The starting design was an antibody Fv modelled against plastocyanin from Pseudomonadota, with its binding loops spread over several target strands and the loops beside them. All structures and binding outcomes described here were computed rather than measured.

Target sequence: MTPVFSTLVRAASLVLGSTGLLFAFADAALADDSRTFTVVNGTSLPIRQIIVSPHDQSQWGPNLLRVPLLQPGQSHTVTVPPSFTDCNQDIKVAFEGIDAQPVWEYLNICNLRRIKLQYDAMSGVPLASYDE

Starting design: VH: QVQLQQSGAELARPGASVKLSCKASGYTFTDYFISWVKQRTGQGLEWIGENYPGTGDAYHNEKFRGKATLTADKSSSTAYVQLSSLTSEDSAVYFCARLDYYLTLDYWGQGTLVTVSA VL: DVLMTQTPLSLPVSLGDQASISCRSSQSLVDINGNTYLEWYLQKPGQSPKLLIYKVSNRYSGVPDRFSGSGSGTDFTLKISRVEAEDLGVYYCFQFTFVPPTFGGGTKLEIK

Predicted structure:
């Protein structure tokens, strides 16, 4: 027997035609990779720390890198503990070689599979491209 | 009730390999890193590396690259360290420990003694 | 790698004494957000290490209040206000602010 919440996400619900149709698929997608994603260093600088916080809460956790430095062009799988219930997170990095600590905001890490971080130190603008 | 139960003592010859196990219970095995720590007799603690059973990713202290191989089996909730090309320097107690969110080793196995002798 | 230096290597005490153990890191253990992942473990003879203190000064669940941690940057201290027999063993500091995480060399707390 499925949980009562159920009907909001069941396939083929009338009112939930577009949203409800994909309940099973959406649930499966969320369950598969919800707390793990790949970060690609698309910047020209080594990254030494990657931390996350629930969006706009500035409750930054520990460094998620398991290597001393993530070199330009390299990728690294990061894992955020499942105890985080809020899917919308901000990502902050620290670089080797400069003091800037740019933030990429409002990322749905429950759906995120891969993010390429881009940053131009001259303009100070963080950009990203990502897959879900 | 979190428990890490390690395999029994190993006696091995130089040049051989040994595979040590660490069976986890009382928590969701795939949600936490398992770390491995070496302690030679009368010596301090040395971090070997860690493995994340959820993805199979392993990260090693560079000192142990090529010496230690970290794996896990999700179906049996068991983490492993394989030590290769054994020498007397590998004679030690090997601990597994769970790494929590606060980056602490909050639960430890009882340790496995490895003795390498001719 | 971050080098962790503990002093003293051996600390003989009488029961009831205050004990103080020092740990010094080769670089600041403060991360980009001001957090310091510095921990203390006790290993009693024949046992695995047990967590005492995390993030410099927080006692782990079940750890008596006679244990306290302090310090910042590169200099850290574990104090035991009144040593009891169950406190004897080897104390290790440990850092995970940086990868790879590293242990100090240990301080043996023993009876005079």
């Amino acid at each position: 027997m499925t949980p009562v919440f159920s009907t909001l996400v069941r396939a083929a619900s009338l009112v939930l035609g577009s949203t409800g149709l994909l309940f099973a698929f959406a649930d499966a997608a969320l369950a598969d990779d919800s707390r793990t994603f790949t970060v690609v260093n698309g910047t020209s600088l080594p990254i030494r720390q990657i931390i996350v916080s629930p969006h706009d809460q500035s409750q930054w956790g520990p460094n998620l890198l398991r290597v001393p430095l993530l070199q330009p062009g390299q990728s690294h799988t990061v894992t955020v503990p499942p105890s985080f219930t809020d899917c919308n997170q901000d990502i902050k990095v620290a670089f080797e070689g400069i003091d800037a600590q740019p933030v990429w905001e409002y990322l749905n890490i429950c759906n995120l599979r891969r993010i390429k971080l881009q940053y131009d130190a001259m303009s100070g603008v963080p950009l990203a491209s990502y897959d879900e | 009730q979190v428990q890490l139960q390690q395999s029994g003592a190993e006696l091995a010859r130089p040049g051989a390999s040994v595979k040590l196990s660490c069976k986890a219970s009382g928590y969701t095995f795939t949600d936490y890193f398992i770390s491995w720590v070496k302690q030679r007799t009368g010596q301090g603690l040395e971090w070997i590396g860690e493995n994340y059973p959820g993805t199979g990713d392993a990260y090693h202290n560079e000192k142990f690259r090529g010496k230690a191989t970290l794996t896990a089996d999700k179906s049996s909730s068991t983490a492993y360290v394989q030590l290769s090309s054994l020498t007397s320097e590998d004679s030690a107690v090997y601990f597994c420990a769970r790494l929590d969110y606060y980056l602490t080793l909050d639960y430890w196995g009882q340790g496995t003694l490895v003795t390498v002798s001719a | 790698d971050v080098l962790m230096t503990q002093t003293p290597l051996s600390l003989p005490v009488s029961l009831g004494d205050q004990a103080s153990i020092s740990c010094r890191s080769s670089q600041s253990l403060v991360d980009i957000n001001g957090n310091t992942y510095l921990e203390w473990y006790l290993q009693k003879p024949g046992q695995s290490p047990k967590l005492l203190i995390y993030k410099v000064s927080n006692r782990y669940s079940g750890v008596p209040d006679r244990f306290s941690g302090s310090g910042s940057g590169t200099d850290f201290t574990l104090k035991i206000s009144r040593v009891e027999a169950e406190d004897l063993g080897v104390y290790y500091c440990f850092q995970f602010t940086f990868v790879p995480p590293t242990f100090g060399g240990g301080t043996k707390l023993e009876i005079k």

Residues are numbered sequentially along each chain, not by an antibody scheme. Target R66 formed a salt bridge with heavy-chain E50 and lay against heavy-chain F33 and Y59 and light-chain V99. Target P62 was surrounded by heavy-chain Y101 and L103 and light-chain Y37. On the strands, heavy-chain Y52 and T55 met target T79 and T36, respectively. Light-chain I32 rested on target I51, K92, A94 and Q101, while light-chain N33 touched target W60 and hydrogen-bonded to K92.

## Mutant 1

With heavy-chain F33I and light-chain D31F/V99D, the predicted grip on the target was far looser than before. Heavy-chain F33 had contacted target R66, light-chain D31 had grazed target Q49 and G61, and light-chain V99 had covered target R66, V67 and P68. The mutant could not be placed reliably. A charged aspartate plausibly suited the nonpolar V67 and P68 poorly, but the three swaps could not be separated. The starting design remained the current lead.

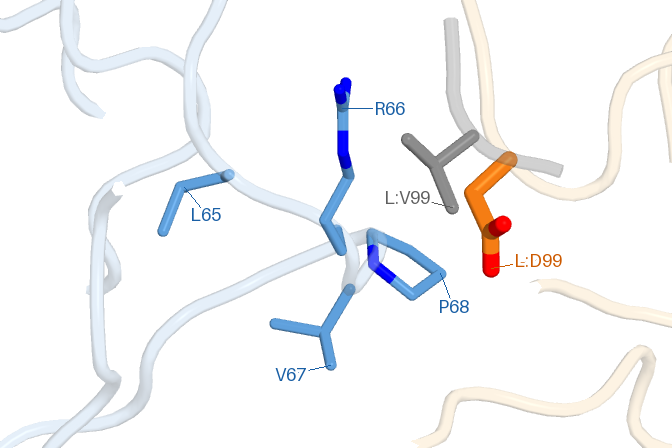
Light-chain V99D laid onto the earlier pose near target L65, R66, V67 and P68, with the old side chain gray, the new one orange and target residues blue. Here and below, any dashes link polar atoms that lie close in one sampled model; the text goes by what most predictions agree on, which may be fewer bonds.

## Mutant 2

Heavy-chain T55Q was flagged for a possible large loss of affinity. The short, branched threonine in CDR-H2 had rested against target T36, and no dependable pose emerged with glutamine. A longer, more flexible side chain may have fitted poorly against this strand.

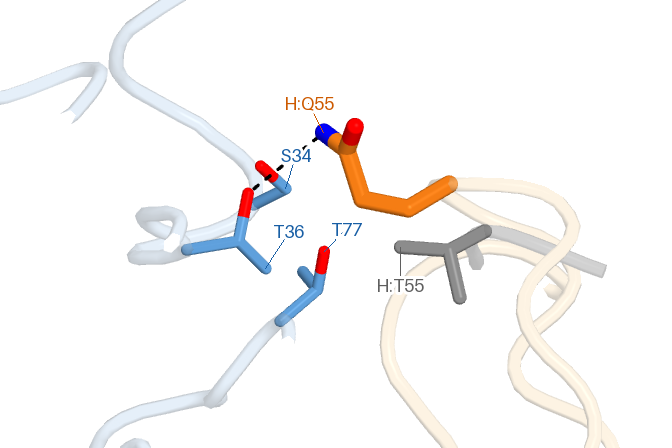
Heavy-chain T55Q with target S34, T36 and T77.

## Mutant 3

Heavy-chain D57S was predicted to make binding weaker. Aspartate and serine both made only glancing contact with target T77, so the contacts did not explain the loss. The aspartate was retained.

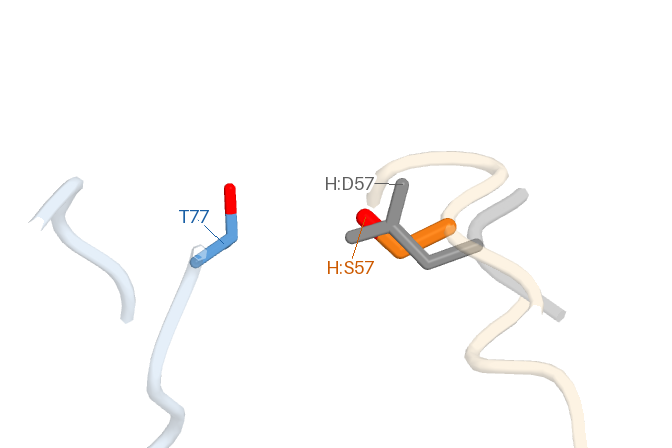
Heavy-chain D57S beside target T77.

## Mutant 4

The heavy-chain Y59F mutant was expected to bind about as well as the current lead. Without its hydroxyl, the ring still lay against target R66 and H76 but lost V67, while heavy-chain D57 gained a hydrogen bond to target T77. The ring therefore seemed to matter more than the hydroxyl in this design. The swap was not carried forward.

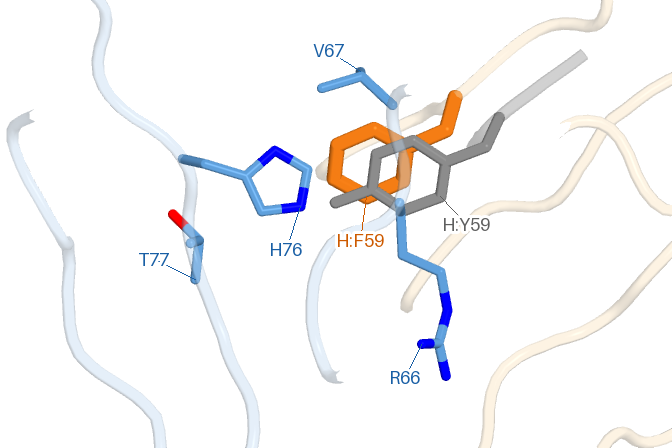
Heavy-chain Y59F with target R66, V67, H76 and T77.

## Mutant 5

Heavy-chain F33D/Y101F with light-chain Y37F was computed to be strongly affinity-reducing. Heavy-chain F33 had met target R66, heavy-chain Y101 had spanned target P62, P81 and F84, and light-chain Y37 had also touched P62. The swaps removed the hydroxyls from both tyrosines and put an acid in place of a ring. With no trustworthy model of the complex, the loss could not be assigned to any one of them.

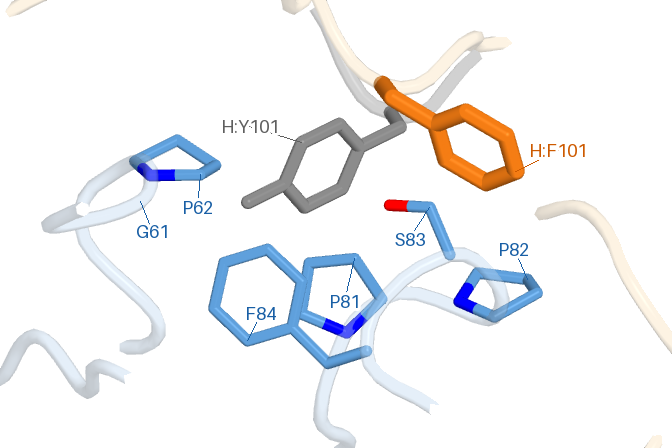
Heavy-chain Y101F among target G61, P62, P81, P82, S83 and F84.

## Mutant 6

Heavy-chain Y52H with light-chain F96I/V99I had a much looser modelled hold on the target. Heavy-chain Y52 had lain on target T79, light-chain F96 had brushed target R66, and light-chain V99 had fitted against target R66 through P68. The new contacts could not be established. Isoleucine kept position 99 nonpolar, so any harm there may have come from its extra bulk, although changing either aromatic residue could also have been responsible.

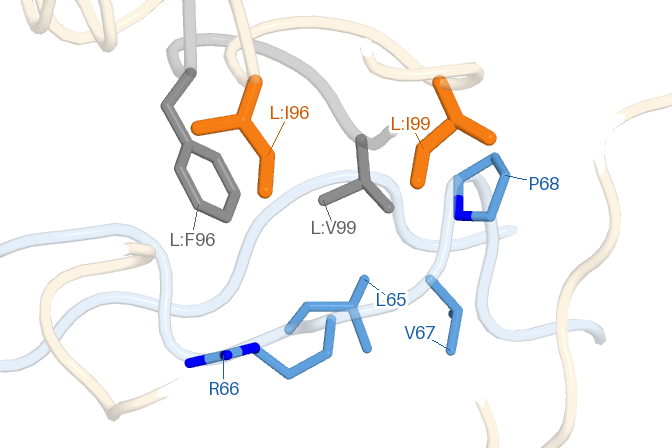
Light-chain F96I/V99I with target L65, R66, V67 and P68.

## Mutant 7

For light-chain V99Q alone, the calculation pointed to a large affinity loss. Valine had sat against target R66, V67 and P68, whereas glutamine gave no convincing pose. This single swap suggested that the loop favored a compact, nonpolar partner, a reading consistent with the earlier aspartate and isoleucine mutants.

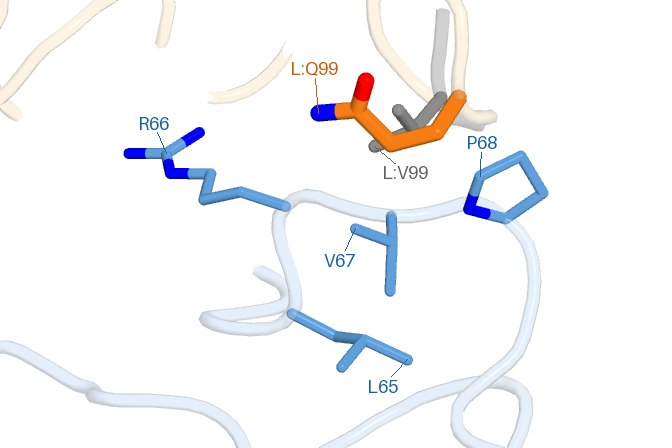
Light-chain V99Q beside target L65, R66, V67 and P68.

## Mutant 8

Heavy-chain D31N made predicted binding stronger. Aspartate had only skimmed target P82, but asparagine settled against it, and heavy-chain D57 gained a hydrogen bond to target T77. A neutral amide is easier to strip of water than a carboxylate, which may have eased the approach to proline in this background. This mutant became the current lead.

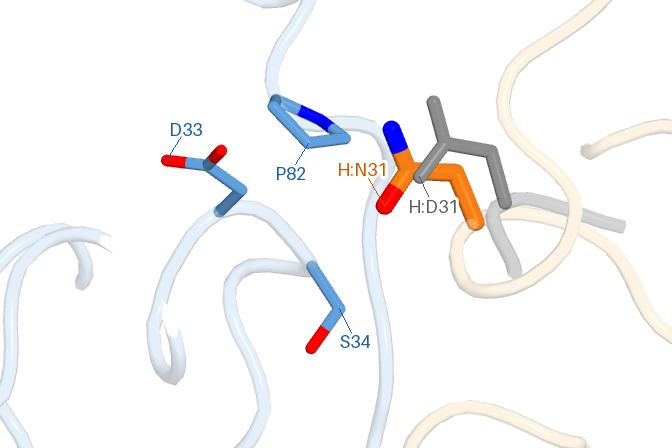
Heavy-chain D31N with target D33, S34 and P82.

## Mutant 9

The heavy-chain L103Y/T104P/L105Q mutant was expected to bind worse than the current lead. Leucine 103 had contacted target P62, whereas tyrosine reached target P81, S83 and F84. Positions 104 and 105 made no lasting target contact before or after.

Elsewhere in the heavy chain, E50 gained packing against target R66 and Y52 gained packing and a hydrogen bond with target T36, but T55 lost T36 and Y101 lost target L64 and P81. The larger ring or the proline may have reshaped CDR-H3 at a cost the new contacts did not repay.

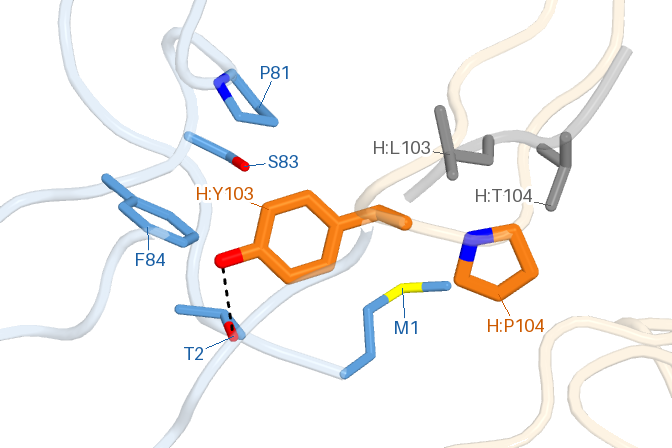
Heavy-chain L103Y/T104P, with the old binder laid onto the new pose, near target M1, T2, P81, S83 and F84.

## Mutant 10

Heavy-chain Y52N/D57L with light-chain F96E was predicted to be sharply affinity-reducing. Heavy-chain Y52 had rested on target T79, heavy-chain D57 had hydrogen-bonded to target T77, and light-chain F96 had lightly touched target R66. No reliable arrangement was found afterward. A leucine side chain cannot form that hydrogen bond, and both aromatic rings were gone, so several causes were plausible.

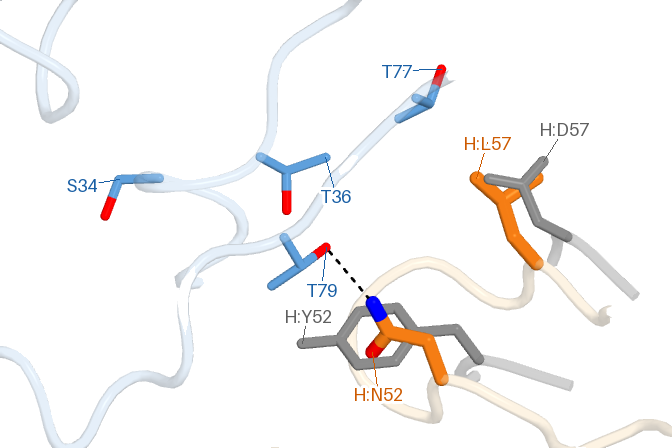
Heavy-chain Y52N/D57L with target S34, T36, T77 and T79.

## Mutant 11

With heavy-chain N31R/Y102R and light-chain I32V, the computed grip was far looser. Heavy-chain N31 had met target P82, heavy-chain Y102 had grazed target P62 and F84, and light-chain I32 had nestled among target Q49, I51, K92 and A94. The mutant's placement was uncertain. Long, positive side chains near nonpolar residues could have contributed, as could the reduced reach of valine.

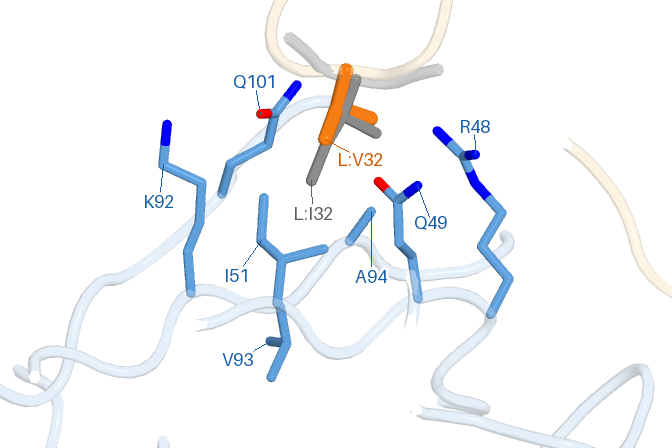
Light-chain I32V among target R48, Q49, I51, K92, A94 and Q101.

## Mutant 12

Heavy-chain E50Q/Y52H with light-chain N33W was flagged for a possible steep drop in affinity. Heavy-chain E50 had supplied the salt bridge to target R66, heavy-chain Y52 had contacted target T79, and light-chain N33 had lain against target W60. Neutralizing the glutamate was a reasonable suspect, but without a credible pose it could not be distinguished from the effects of the smaller histidine or the bulky tryptophan.

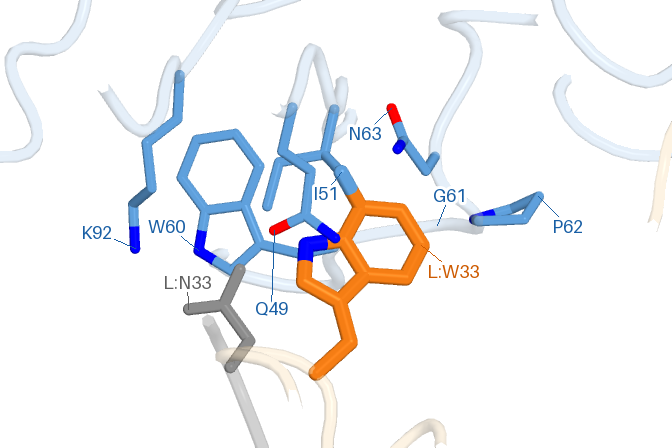
Light-chain N33W with target Q49, I51, W60, G61, P62, N63 and K92.

## Mutant 13

Heavy-chain T55Q, now in the lead carrying heavy-chain N31, again made predicted binding far weaker. This time a pose was obtained, in which glutamine touched target T36 and hydrogen-bonded to it. Heavy-chain F33 gained contact with target T79, and heavy-chain Y59 bonded to the backbone of target T77.

However, heavy-chain D57 lost its hydrogen bond to target T77, and heavy-chain Y59 and Y101 lost target V67 and L64, respectively. The longer side chain may have gained its local bond at the expense of the wider fit.

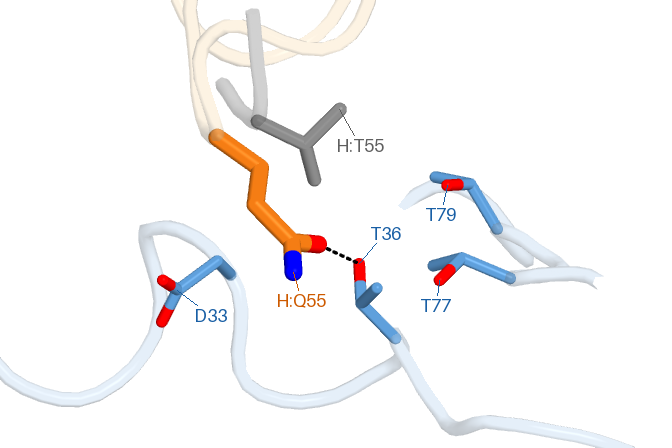
Heavy-chain T55Q with target D33, T36, T77 and T79.

## Mutant 14

The light-chain D31S/I32R/F96E mutant was expected to bind far worse. D31 had made marginal contact with target Q49 and G61, as had F96 with target R66, while I32 had been seated on target Q49, I51, K92 and A94. No dependable pose resulted. Arginine probably suited a partly nonpolar patch bearing a lysine poorly, though that swap was not tested alone.

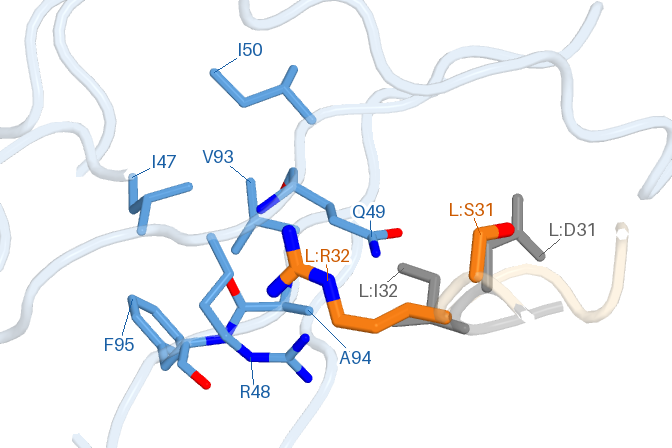
Light-chain D31S/I32R laid onto the earlier pose near target R48, Q49, I50, V93 and A94.

## Mutant 15

Heavy-chain F33I with light-chain N33E/N35H was computed to be affinity-enhancing. Light-chain E33 kept the contact with target W60, added I51 and formed a salt bridge with K92. Light-chain H35 brushed target W60, as asparagine had, and also G61. Heavy-chain I33 retained only slight contact with target R66.

Heavy-chain Y52 and T55 shifted from target T79 and T36 to T77, where T55 formed a hydrogen bond, and light-chain I32 lost target I51. Pairing an acid with K92 was a plausible source of the gain, although no mutant isolated it. All three swaps entered the current lead.

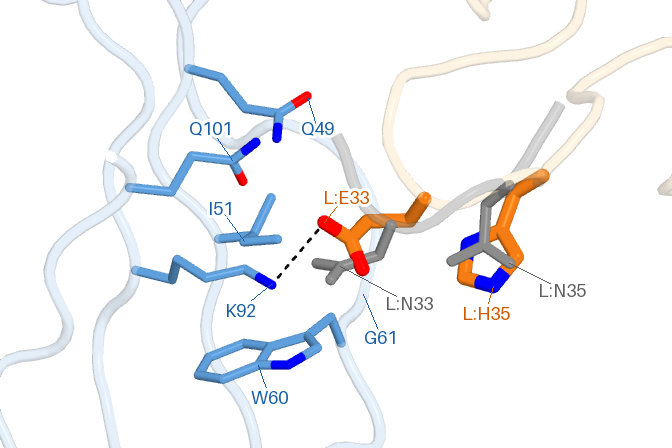
Light-chain N33E/N35H with target Q49, I51, W60, G61, K92 and Q101.

## Mutant 16

With heavy-chain N31D/I33D/Y102W, the predicted grip was tighter than that of the current lead. Heavy-chain D33 formed a salt bridge with target R66, and W102 lay against target G61 and P62, where tyrosine had only grazed target F84. The restored heavy-chain D31 stayed on target P82, so that contact did not require a neutral residue. Light-chain I32 regained target I51, K92 and A94, while heavy-chain T55 lost target T77.

Charge pairing and the broader ring may both have helped. Heavy-chain D33 had also appeared in the much poorer mutant 5, so its presence alone did not ensure a gain. All three swaps were kept.

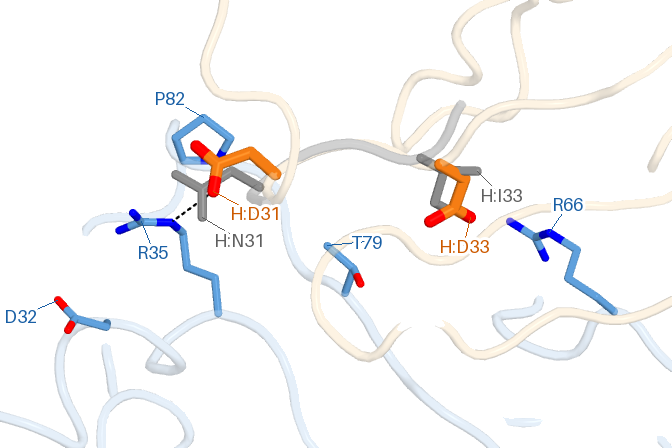
Heavy-chain N31D/I33D with target D32, R35, R66, T79 and P82.

## The final design and the target's preferences

Mutant 16 was the best design overall, with a confidently modelled interface and far better predicted binding than the start. Its net changes were heavy-chain F33D/Y102W and light-chain N33E/N35H.

Final design: VH: QVQLQQSGAELARPGASVKLSCKASGYTFTDYDISWVKQRTGQGLEWIGENYPGTGDAYHNEKFRGKATLTADKSSSTAYVQLSSLTSEDSAVYFCARLDYWLTLDYWGQGTLVTVSA VL: DVLMTQTPLSLPVSLGDQASISCRSSQSLVDIEGHTYLEWYLQKPGQSPKLLIYKVSNRYSGVPDRFSGSGSGTDFTLKISRVEAEDLGVYYCFQFTFVPPTFGGGTKLEIK

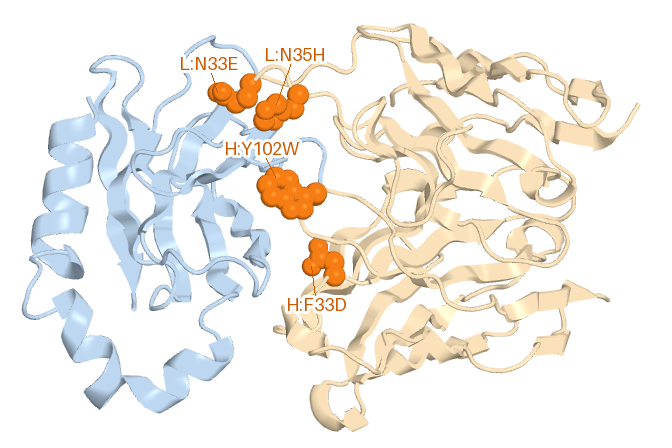
The whole final complex, with the target pale blue, the binder pale orange and side chains that differ from the start as orange spheres.

The predictions favored designs with acids facing the target's basic residues: heavy-chain D33 at R66 and light-chain E33 at K92. Target R66 was further enclosed by heavy-chain E50, now a packing contact, by the rings of heavy-chain Y52 and Y59 and light-chain F96, and by light-chain V99. Around target P62, the favored side chains were aromatic or aliphatic, namely heavy-chain Y101, W102 and L103 and light-chain Y37, while nonpolar light-chain I32 covered target I51 and A94.

Single swaps gave the clearest guidance, favoring compact valine at light-chain 99, threonine at heavy-chain 55 and aspartate at heavy-chain 57, opposite target T77. They argued against glutamine at the first two positions and serine at the third. Combined swaps argued more tentatively against introducing arginines at the interface, remodelling heavy-chain 103 to 105, or replacing the rings of heavy-chain Y52 and light-chain F96.